The starting design was an antibody Fv modelled against an ABM domain-containing protein from Microbulbifer. It sat along a helix of the target, with the light chain over the helix itself and the heavy chain around its end and the following loop. All structures and binding effects described here were computed, not measured.

Target sequence: MIYVLIEREIAPDMQSNYEQAARKLLNHAYRTVGFIEGQTYTAKENPLRRFTLSKWQSDLHWEHWYTSEERRGQMALLKPMLKEDERITILEAASE

Starting Fv: VH: EVQLVESGGGLVQPGKSLKLSCEASGFTFSYQWMHWVRQAPGRGLESVAYINHDGSKIKYADAVKGRFTVSRDNAKNLLFLQMNILKSEDTAMYYCAREPYLVMYWGQGTMVTVSS VL: DIQMTQSPSSLPASLGDRVTINCQASQDTFGELNWYQQKPGKAPKLLIYYADNLEDGVPSRFSGSGSGRDSSFTISSLESEDIGSYYCQQLDQFSITFGPGTKLEIK

Backbone model:
């Protein structure tokens, strides 16, 4: 099992459009084999900073989704709404 | 070609059981969420149940909870609906539907009539 | 759960008319709303997905729009083959709800 943290910052005046597109993207991930769950967060200090934490059965399941035409198509809609490219961090349980 | 073929409908008495089947072809069945949707004569569409890829996520309408069981056999490309303790209000056309990414594509349905 | 309404419930119209059917949700749908056509005795058929995307093979006279709780479905010029019932549908990772339907009849 792995977790994937995605960080995004919304471009000015794009919040409503971003929220619609980002929700569609997460909903598509929910229907992907290997997806377990996900939650989206907003930074309290900057409502344009958004975080998605998702749980996947394996690295391979995440990589198949990440490189899929389905994700690529949804990201083409989302990407113009971002101030800069999204940041993705792959996480696993810590020994502590 | 993509096909969904429902079967197992018919006339049944109240309190009895019936098992519906849906045979899928022309797409990767194990990759798609599957649904049962019903329509009483002259009425609208009502979601009955859905099941994800491996059966780890299942949901039922309140009206059928505890009486109906959805299942799937990915090796045989089959979706099932076991309907127990049938009531007259369960009389409807039952549709199998596949759901790639939050849209639905439908079979032609099988009619279930629950009558004394 | 999300509640869905549709208006009108029945819509008589003439060939060539512009037809609009409205759908309203009890909560924001975030564009996760589809439109289906059901001809008499047939299964529902997808026409519009994600509020405003036309399904492949569906004639361009059909369109959808909407934001928030409100969505609409339009036929730009009604044809005789458009007889049937039309349903809006909300579908997301947590819920699925159909509108009550609109029966479209041609004079």
């Amino acid at each position: 099992m792995i977790y994937v943290l995605i960080e995004r910052e919304i471009a000015p005046d794009m919040q409503s459009n971003y929220e619609q597109a980002a929700r569609k993207l997460l909903n598509h991930a929910y229907r992907t084999v290997g997806f377990i769950e996900g939650q989206t967060y907003t930074a309290k200090e900057n409502p344009l900073r958004r975080f998605t934490l998702s749980k996947w059965q394996s690295d391979l399941h995440w990589e198949h989704w990440y490189t899929s035409e389905e994700r690529r198509g949804q990201m083409a809609l989302l990407k113009p709404m971002l101030k800069e490219d999204e940041r993705i961090t792959i996480l696993e349980a810590a020994s502590e | 070609e993509v096909q969904l073929v429902e079967s197992g409908g018919g006339l049944v008495q109240p309190g009895k059981s019936l098992k519906l089947s849906c045979e899928a072809s022309g797409f990767t069945f194990s990759y798609q969420w599957m649904h049962w949707v019903r329509q009483a004569p002259g009425r609208g569409l009502e979601s009955v149940a859905y099941i994800n890829h491996d059966g780890s996520k299942i949901k039922y309408a309140d009206a059928v909870k505890g009486r109906f069981t959805v299942s799937r056999d990915n090796a045989k490309n089959l979706l099932f609906l076991q309907m127990n303790i049938l009531k007259s209000e369960d009389t409807a056309m039952y549709y199998c539907a596949r759901e790639p990414y939050l849209v639905m594509y439908w079979g032609q349905g099988t009619m279930v009539t629950v009558s004394s | 759960d999300i509640q869905m309404t549709q208006s009108p419930s029945s819509l008589p119209a003439s060939l060539g008319d512009r037809v609009t059917i409205n759908c309203q949700a009890s909560q924001d749908t975030f564009g996760e709303l589809n439109w289906y056509q059901q001809k008499p005795g047939k299964a529902p058929k997808l026409l519009i997905y994600y509020a405003d995307n036309l399904e492949d093979g569906v004639p361009s006279r059909f369109s959808g729009s909407g934001s928030g709780r409100d969505s609409s479905f339009t036929i730009s010029s009604l044809e005789s083959e458009d007889i049937g019932s039309y349903y809006c549908q909300q579908l997301d990772q947590f819920s699925i709800t159909f509108g009550p339907g609109t029966k479209l009849e041609i004079k």

Binder residues carry H: or L: for the heavy or light chain, and target residues have no prefix. Numbering is sequential along each chain.

The heavy chain gathered around R31. H:E99 formed a salt bridge with it, H:W33, H:Y101 and H:L102 lay against it, and H:H53 hydrogen-bonded to its backbone. Further along, H:Y31 touched V33 and H:K57 reached the backbone of I36. In the light chain, L:F30, L:E32 and L:D92 surrounded R23, L:Y50 covered K24 and H28, and L:Q93 rested on Y30.

## Mutant 1: H:H53N and L:G31P

For H:H53N with L:G31P, the predicted call was far worse. The histidine had bonded to the R31 backbone and leaned on R31 and V33, while the glycine only grazed Q20 and K24. The mutant could not be placed reliably. Losing the ring or stiffening CDR-L1 with proline might have been responsible.

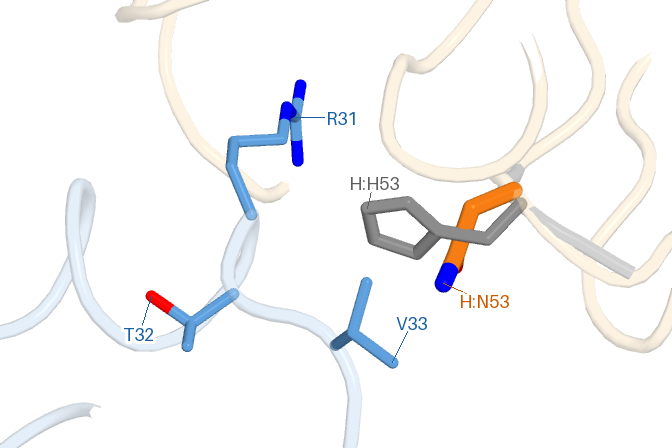
H:H53N laid onto the template's pose near R31, T32 and V33, with the old side chain gray, the new one orange and target residues blue. Dashes in these pictures mark polar contacts in a single prediction; the discussion ignores those that don't recur across predictions.

## Mutant 2: H:W33D and L:G31N

By the model's reckoning, H:W33D with L:G31N made a much weaker binder than the template. No dependable pose emerged. Tryptophan had offered R31 a broad aromatic face, which a short carboxylate probably could not replace despite its complementary charge, although the glycine swap may have shared the blame.

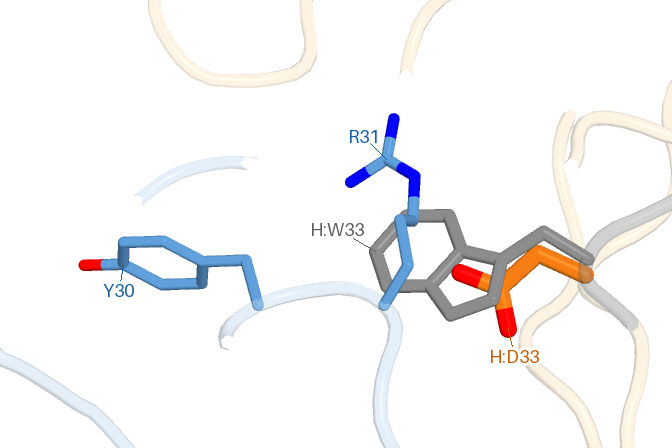
H:W33D overlaid on the template's pose beside Y30 and R31.

## Mutant 3: L:E32S

L:E32S left predicted affinity about where it was. Serine kept the hydrogen bond to N27 but gave up the packing and salt bridge with R23, while the L:Q93 backbone gained a bond to N27. That salt bridge looked dispensable, perhaps because L:D92 also paired with R23. The swap was not kept.

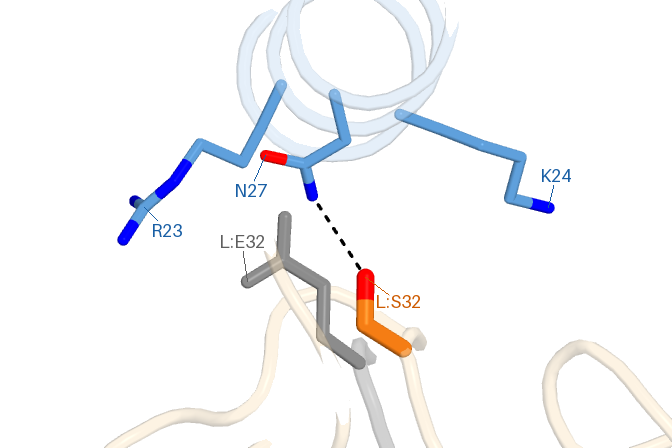
L:E32S with R23, K24 and N27.

## Mutant 4: H:K57R and H:M104D

The computed verdict on H:K57R with H:M104D was far worse. The lysine had bonded to the I36 backbone, whereas the methionine had no lasting target contact. With no trustworthy pose, the cause stayed open: arginine may have fitted poorly, or a new charge may have unsettled CDR-H3.

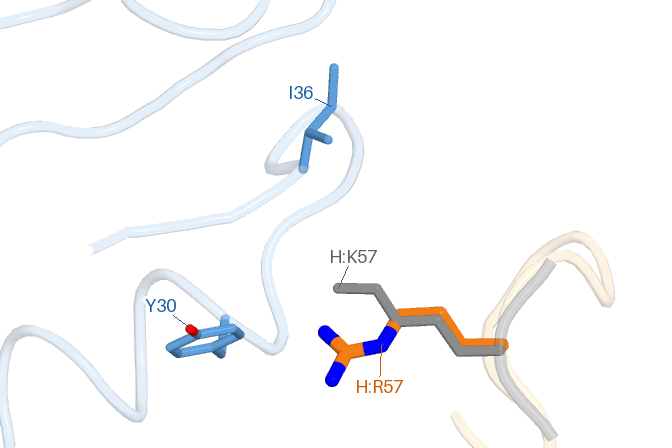
H:K57R placed on the template's pose near Y30 and I36.

## Mutant 5: H:Y31W and L:Y50W

The model rated H:Y31W with L:Y50W about as good a binder as the template. H:W31 kept V33 and reached H64, while L:W50 stayed against H28 but lost the hydrogen bond to it and the contact with K24. Elsewhere, H:W33 and H:H53 gained bonds to the target backbone, H:L102 replaced H:Y101 on H28, and L:E32 let go of R23. Gains and losses apparently cancelled, and neither swap was kept.

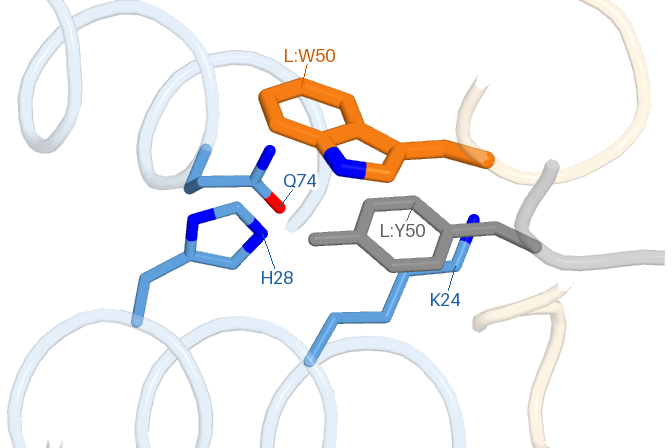
L:Y50W with K24, H28 and Q74.

## Mutant 6: H:K57W and H:E99Y

H:K57W with H:E99Y sharply weakened predicted affinity. Bulky aromatics replaced both the lysine that bonded to I36 and the acid that paired with R31, and the Fv found no convincing placement. Leaving R31 without its countercharge was a plausible cause, though not one tested alone.

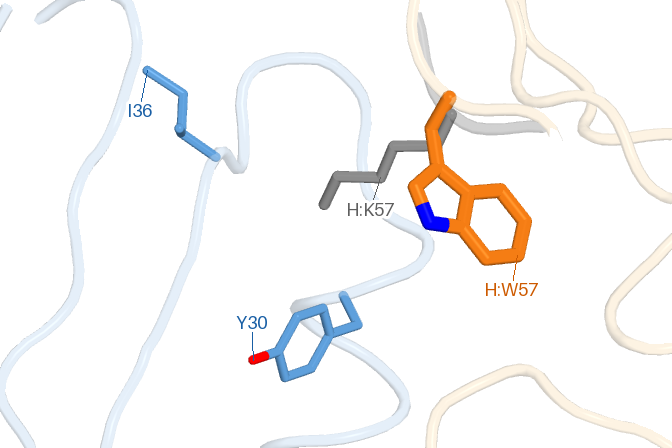
H:K57W superimposed on the template's pose beside Y30 and I36.

## Mutant 7: L:F30Q and L:G31T

For L:F30Q with L:G31T, the prediction came out worse. The phenylalanine had lain against R23, whereas glutamine hydrogen-bonded to N27. The threonine also touched N27, and L:E32 lost its own bond there. In effect N27 changed partners while R23 lost an aromatic neighbour, which seemed a poor trade.

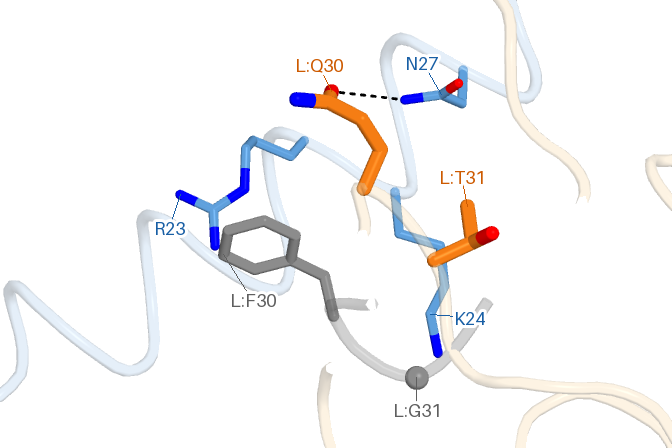
L:F30Q and L:G31T near R23, K24 and N27, with the old binder laid onto the new pose.

## Mutant 8: H:H53Y and H:E99W

As modelled, H:H53Y with H:E99W bound far more weakly than the template. Both original residues had held R31, by its backbone and its charge respectively, and the mutant had no reliable pose. The larger rings may have crowded the site, and once again the acid was gone.

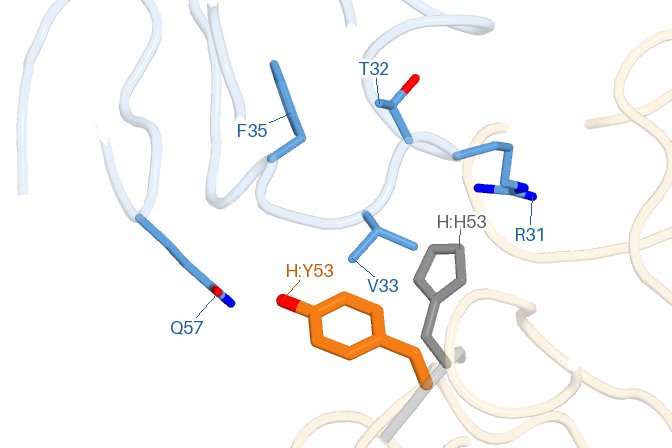
H:H53Y on the template's pose among R31, T32, V33, F35 and Q57.

## Mutant 9: H:Y101H and L:F30E

H:Y101H with L:F30E lowered the expected affinity. The tyrosine had touched H28, R31 and E70, and the phenylalanine R23, but the new pose was too uncertain to read. An acid near R23 might look attractive, yet nothing here suggested it could stand in for the ring.

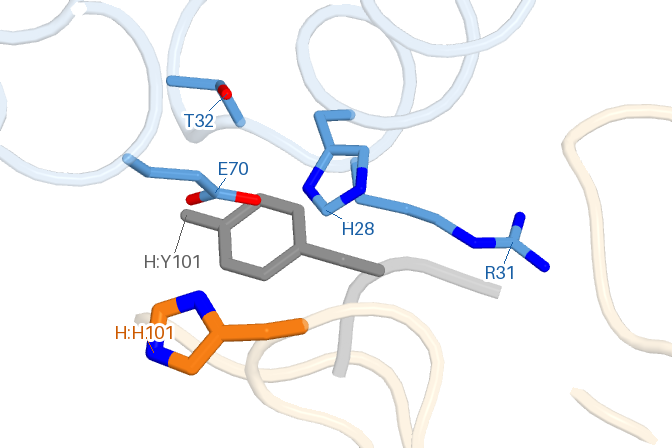
H:Y101H with H28, R31, T32 and E70.

## Mutant 10: L:Q93D

On L:Q93D, the model's call was far worse. Glutamine had rested on Y30, and this swap alone left the complex without a credible pose. Aspartate is shorter, charged and costly to strip of water, so it probably suited that aromatic surface badly.

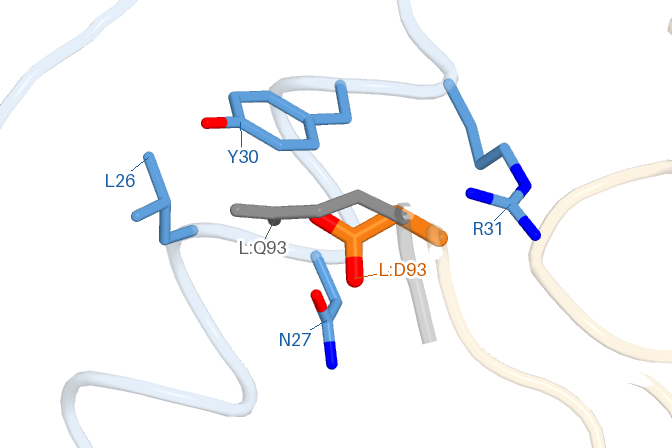
L:Q93D with L26, N27, Y30 and R31.

## Mutant 11: L:F94L

By the model's reckoning, L:F94L was a stronger binder than the template. Neither side chain touched the target consistently, so direct contacts did not explain the gain. The neighbouring L:Q93 did acquire a backbone hydrogen bond to R31, suggesting that the smaller residue let CDR-L3 settle differently. This mutant became the template.

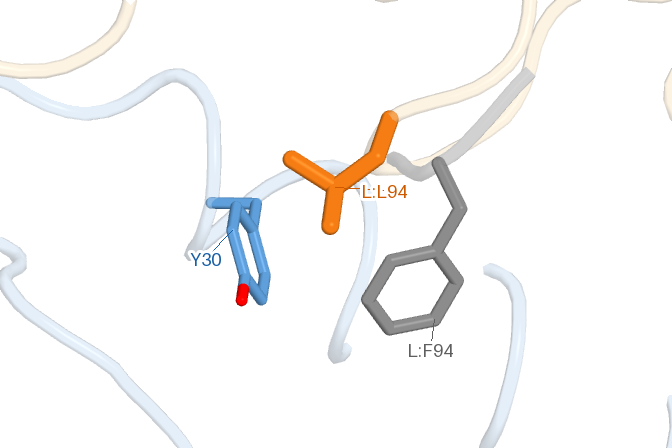
L:F94L beside Y30.

## Mutant 12: L:L91N

L:L91N reduced predicted affinity. Leucine had only brushed R31, whereas asparagine hydrogen-bonded to it and, through its backbone, to N27. However, L:D92 lost its backbone bond to R31, L:Q93 lost a bond to N27, and H28 passed from H:Y101 to H:L102. The new bonds seemed to come at the expense of existing ones.

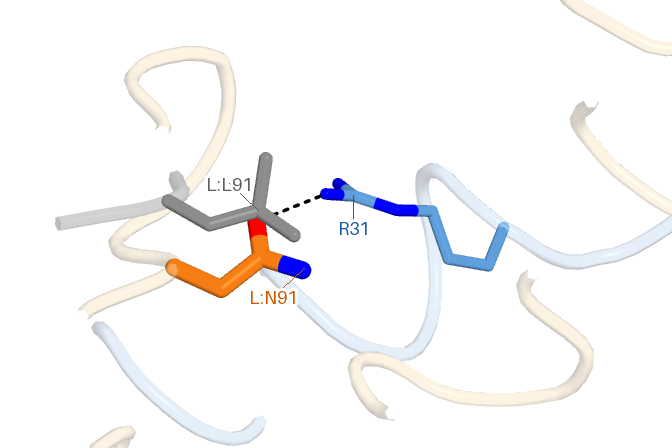
L:L91N beside R31.

## Mutant 13: L:Y50S and L:D92Y

The computed call on L:Y50S with L:D92Y was worse. Serine bonded to K24 in place of the ring's contacts with K24 and H28. L:Y92 lay against R23, but the aspartate's salt bridge and backbone bond to R31 were gone. CDR-L3 gained backbone bonds to N27, while H:Y31 and H:Y101 lost packing. The missing charge was a reasonable suspect, although the pairing could not prove it.

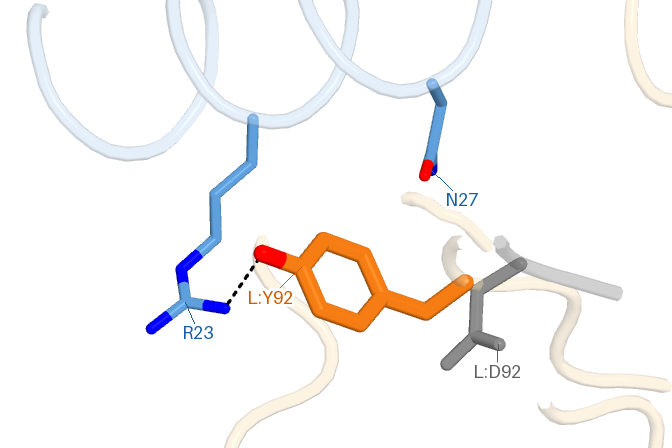
L:D92Y with R23 and N27.

## Mutant 14: L:E32L and L:Q93L

The model judged L:E32L with L:Q93L a stronger binder than the template. L:L32 gave up R23 and N27 to lie against K24. L:L93 spread across R23, L26, N27 and Y30, with its backbone bonded to N27 and R31. L:L94 now reached Y30 and L:D92 bonded to N27 instead of R31, while H:Y101 left R31 and L:Y50 yielded H28 to H:L102.

This face of the helix seemed to welcome nonpolar cover, since even arginine and lysine have long aliphatic stems. Neither swap could be credited alone, and both entered the template.

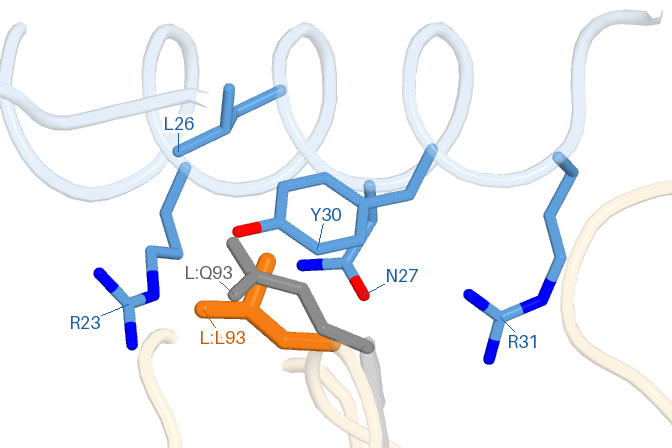
L:Q93L with R23, L26, N27, Y30 and R31.

## Mutant 15: L:F30V

L:F30V greatly weakened predicted affinity. Phenylalanine had covered E19 and R23, and valine touched Q20 and R23. The contacts changed little for so large a loss, but a small branched side chain probably could not match a flat ring against arginine. That fitted the earlier losses in mutants carrying glutamine or glutamate here.

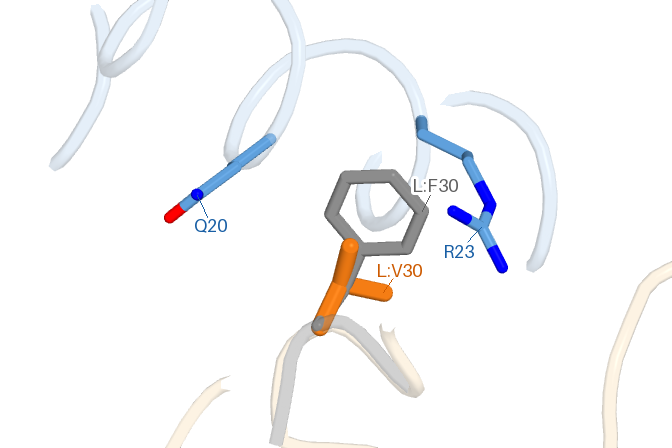
L:F30V near Q20 and R23, with the old binder laid onto the new pose.

## Mutant 16: H:L102F

For H:L102F, the predicted verdict was far worse. Leucine had fitted against N27, H28 and R31, and phenylalanine kept N27 and H28 but lost R31. Shape seemed to matter more than hydrophobicity alone, with the rigid ring perhaps unable to sit where leucine had.

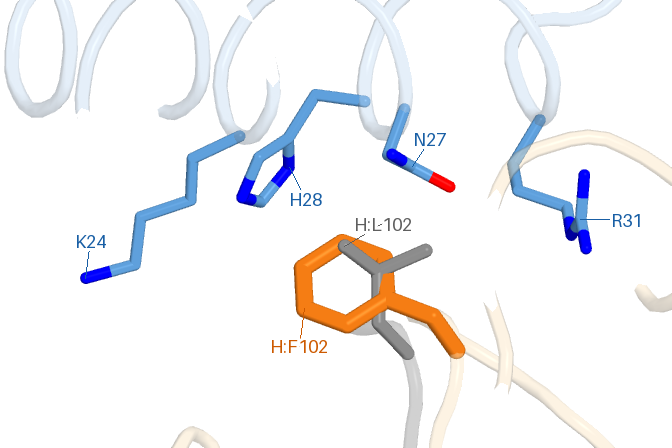
H:L102F with K24, N27, H28 and R31.

## Mutant 17: H:Y101L

As modelled, H:Y101L bound about as well as the template. Leucine kept the contact with H28 and dropped the one with E70, implying that neither the ring nor its longer reach contributed much. The template stayed unchanged.

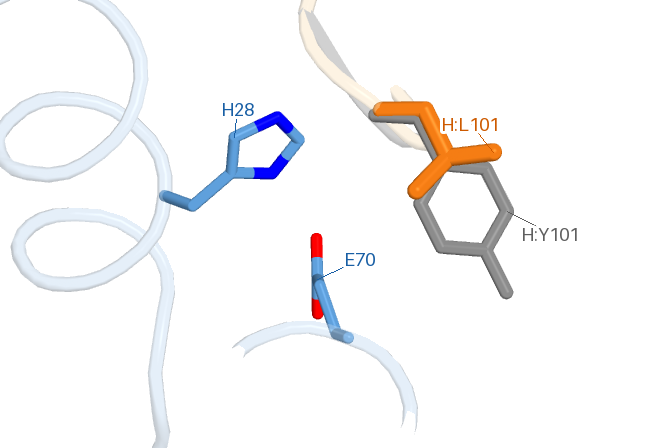
H:Y101L with H28 and E70.

## Mutant 18: H:Y101L and L:Y50S

H:Y101L with L:Y50S improved predicted affinity, and both were kept. Leucine again held H28 without E70, while serine replaced tyrosine's packing against K24 with a hydrogen bond. Since H:Y101L alone had been neutral, the serine appeared to tip the balance, at least in this background. That also cast more suspicion on L:D92Y in mutant 13.

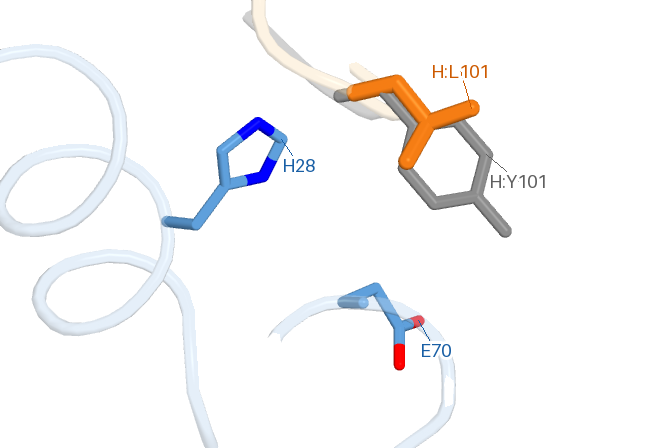
H:Y101L in the double mutant, beside H28 and E70.

## The resulting design

Mutant 18 was the best overall, carrying H:Y101L, L:E32L, L:Y50S, L:Q93L and L:F94L. It was predicted to bind far better than the start, and its interface was modelled with confidence.

Final Fv: VH: EVQLVESGGGLVQPGKSLKLSCEASGFTFSYQWMHWVRQAPGRGLESVAYINHDGSKIKYADAVKGRFTVSRDNAKNLLFLQMNILKSEDTAMYYCAREPLLVMYWGQGTMVTVSS VL: DIQMTQSPSSLPASLGDRVTINCQASQDTFGLLNWYQQKPGKAPKLLIYSADNLEDGVPSRFSGSGSGRDSSFTISSLESEDIGSYYCQQLDLLSITFGPGTKLEIK

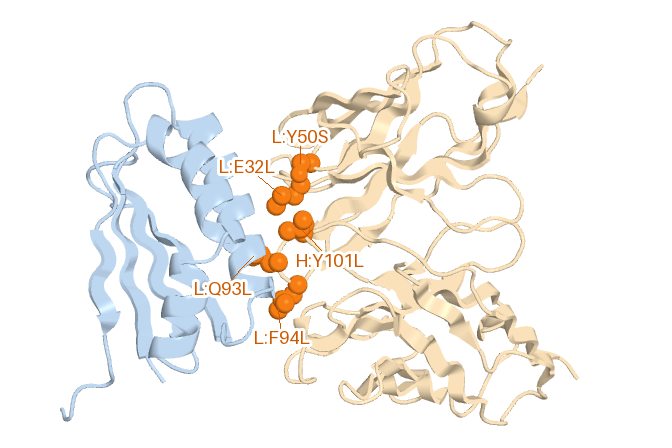
The whole final complex, with the target pale blue, the binder pale orange and side chains that differ from the start as orange spheres.

## What the target wanted

The predictions favored an acid and an aromatic ring at each of the key arginines: H:E99 and H:W33 at R31, and L:D92 and L:F30 at R23. Of these, only L:F30 was tested alone. H:H53 and H:K57 supplied hydrogen bonds to the target backbone, and every double mutant that altered either fared much worse.

Along the helix, the predictions favored leucine at H:102 and L:94 and, as a pair, at L:32 and L:93. A small hydrogen-bonding serine suited L:50 when leucine stood at H:101. They argued against aspartate at L:93, a bulky ring at H:102, asparagine at L:91 and any of the tested replacements for the ring at L:30. New hydrogen bonds were no guarantee of better predicted binding when they displaced existing bonds or packing.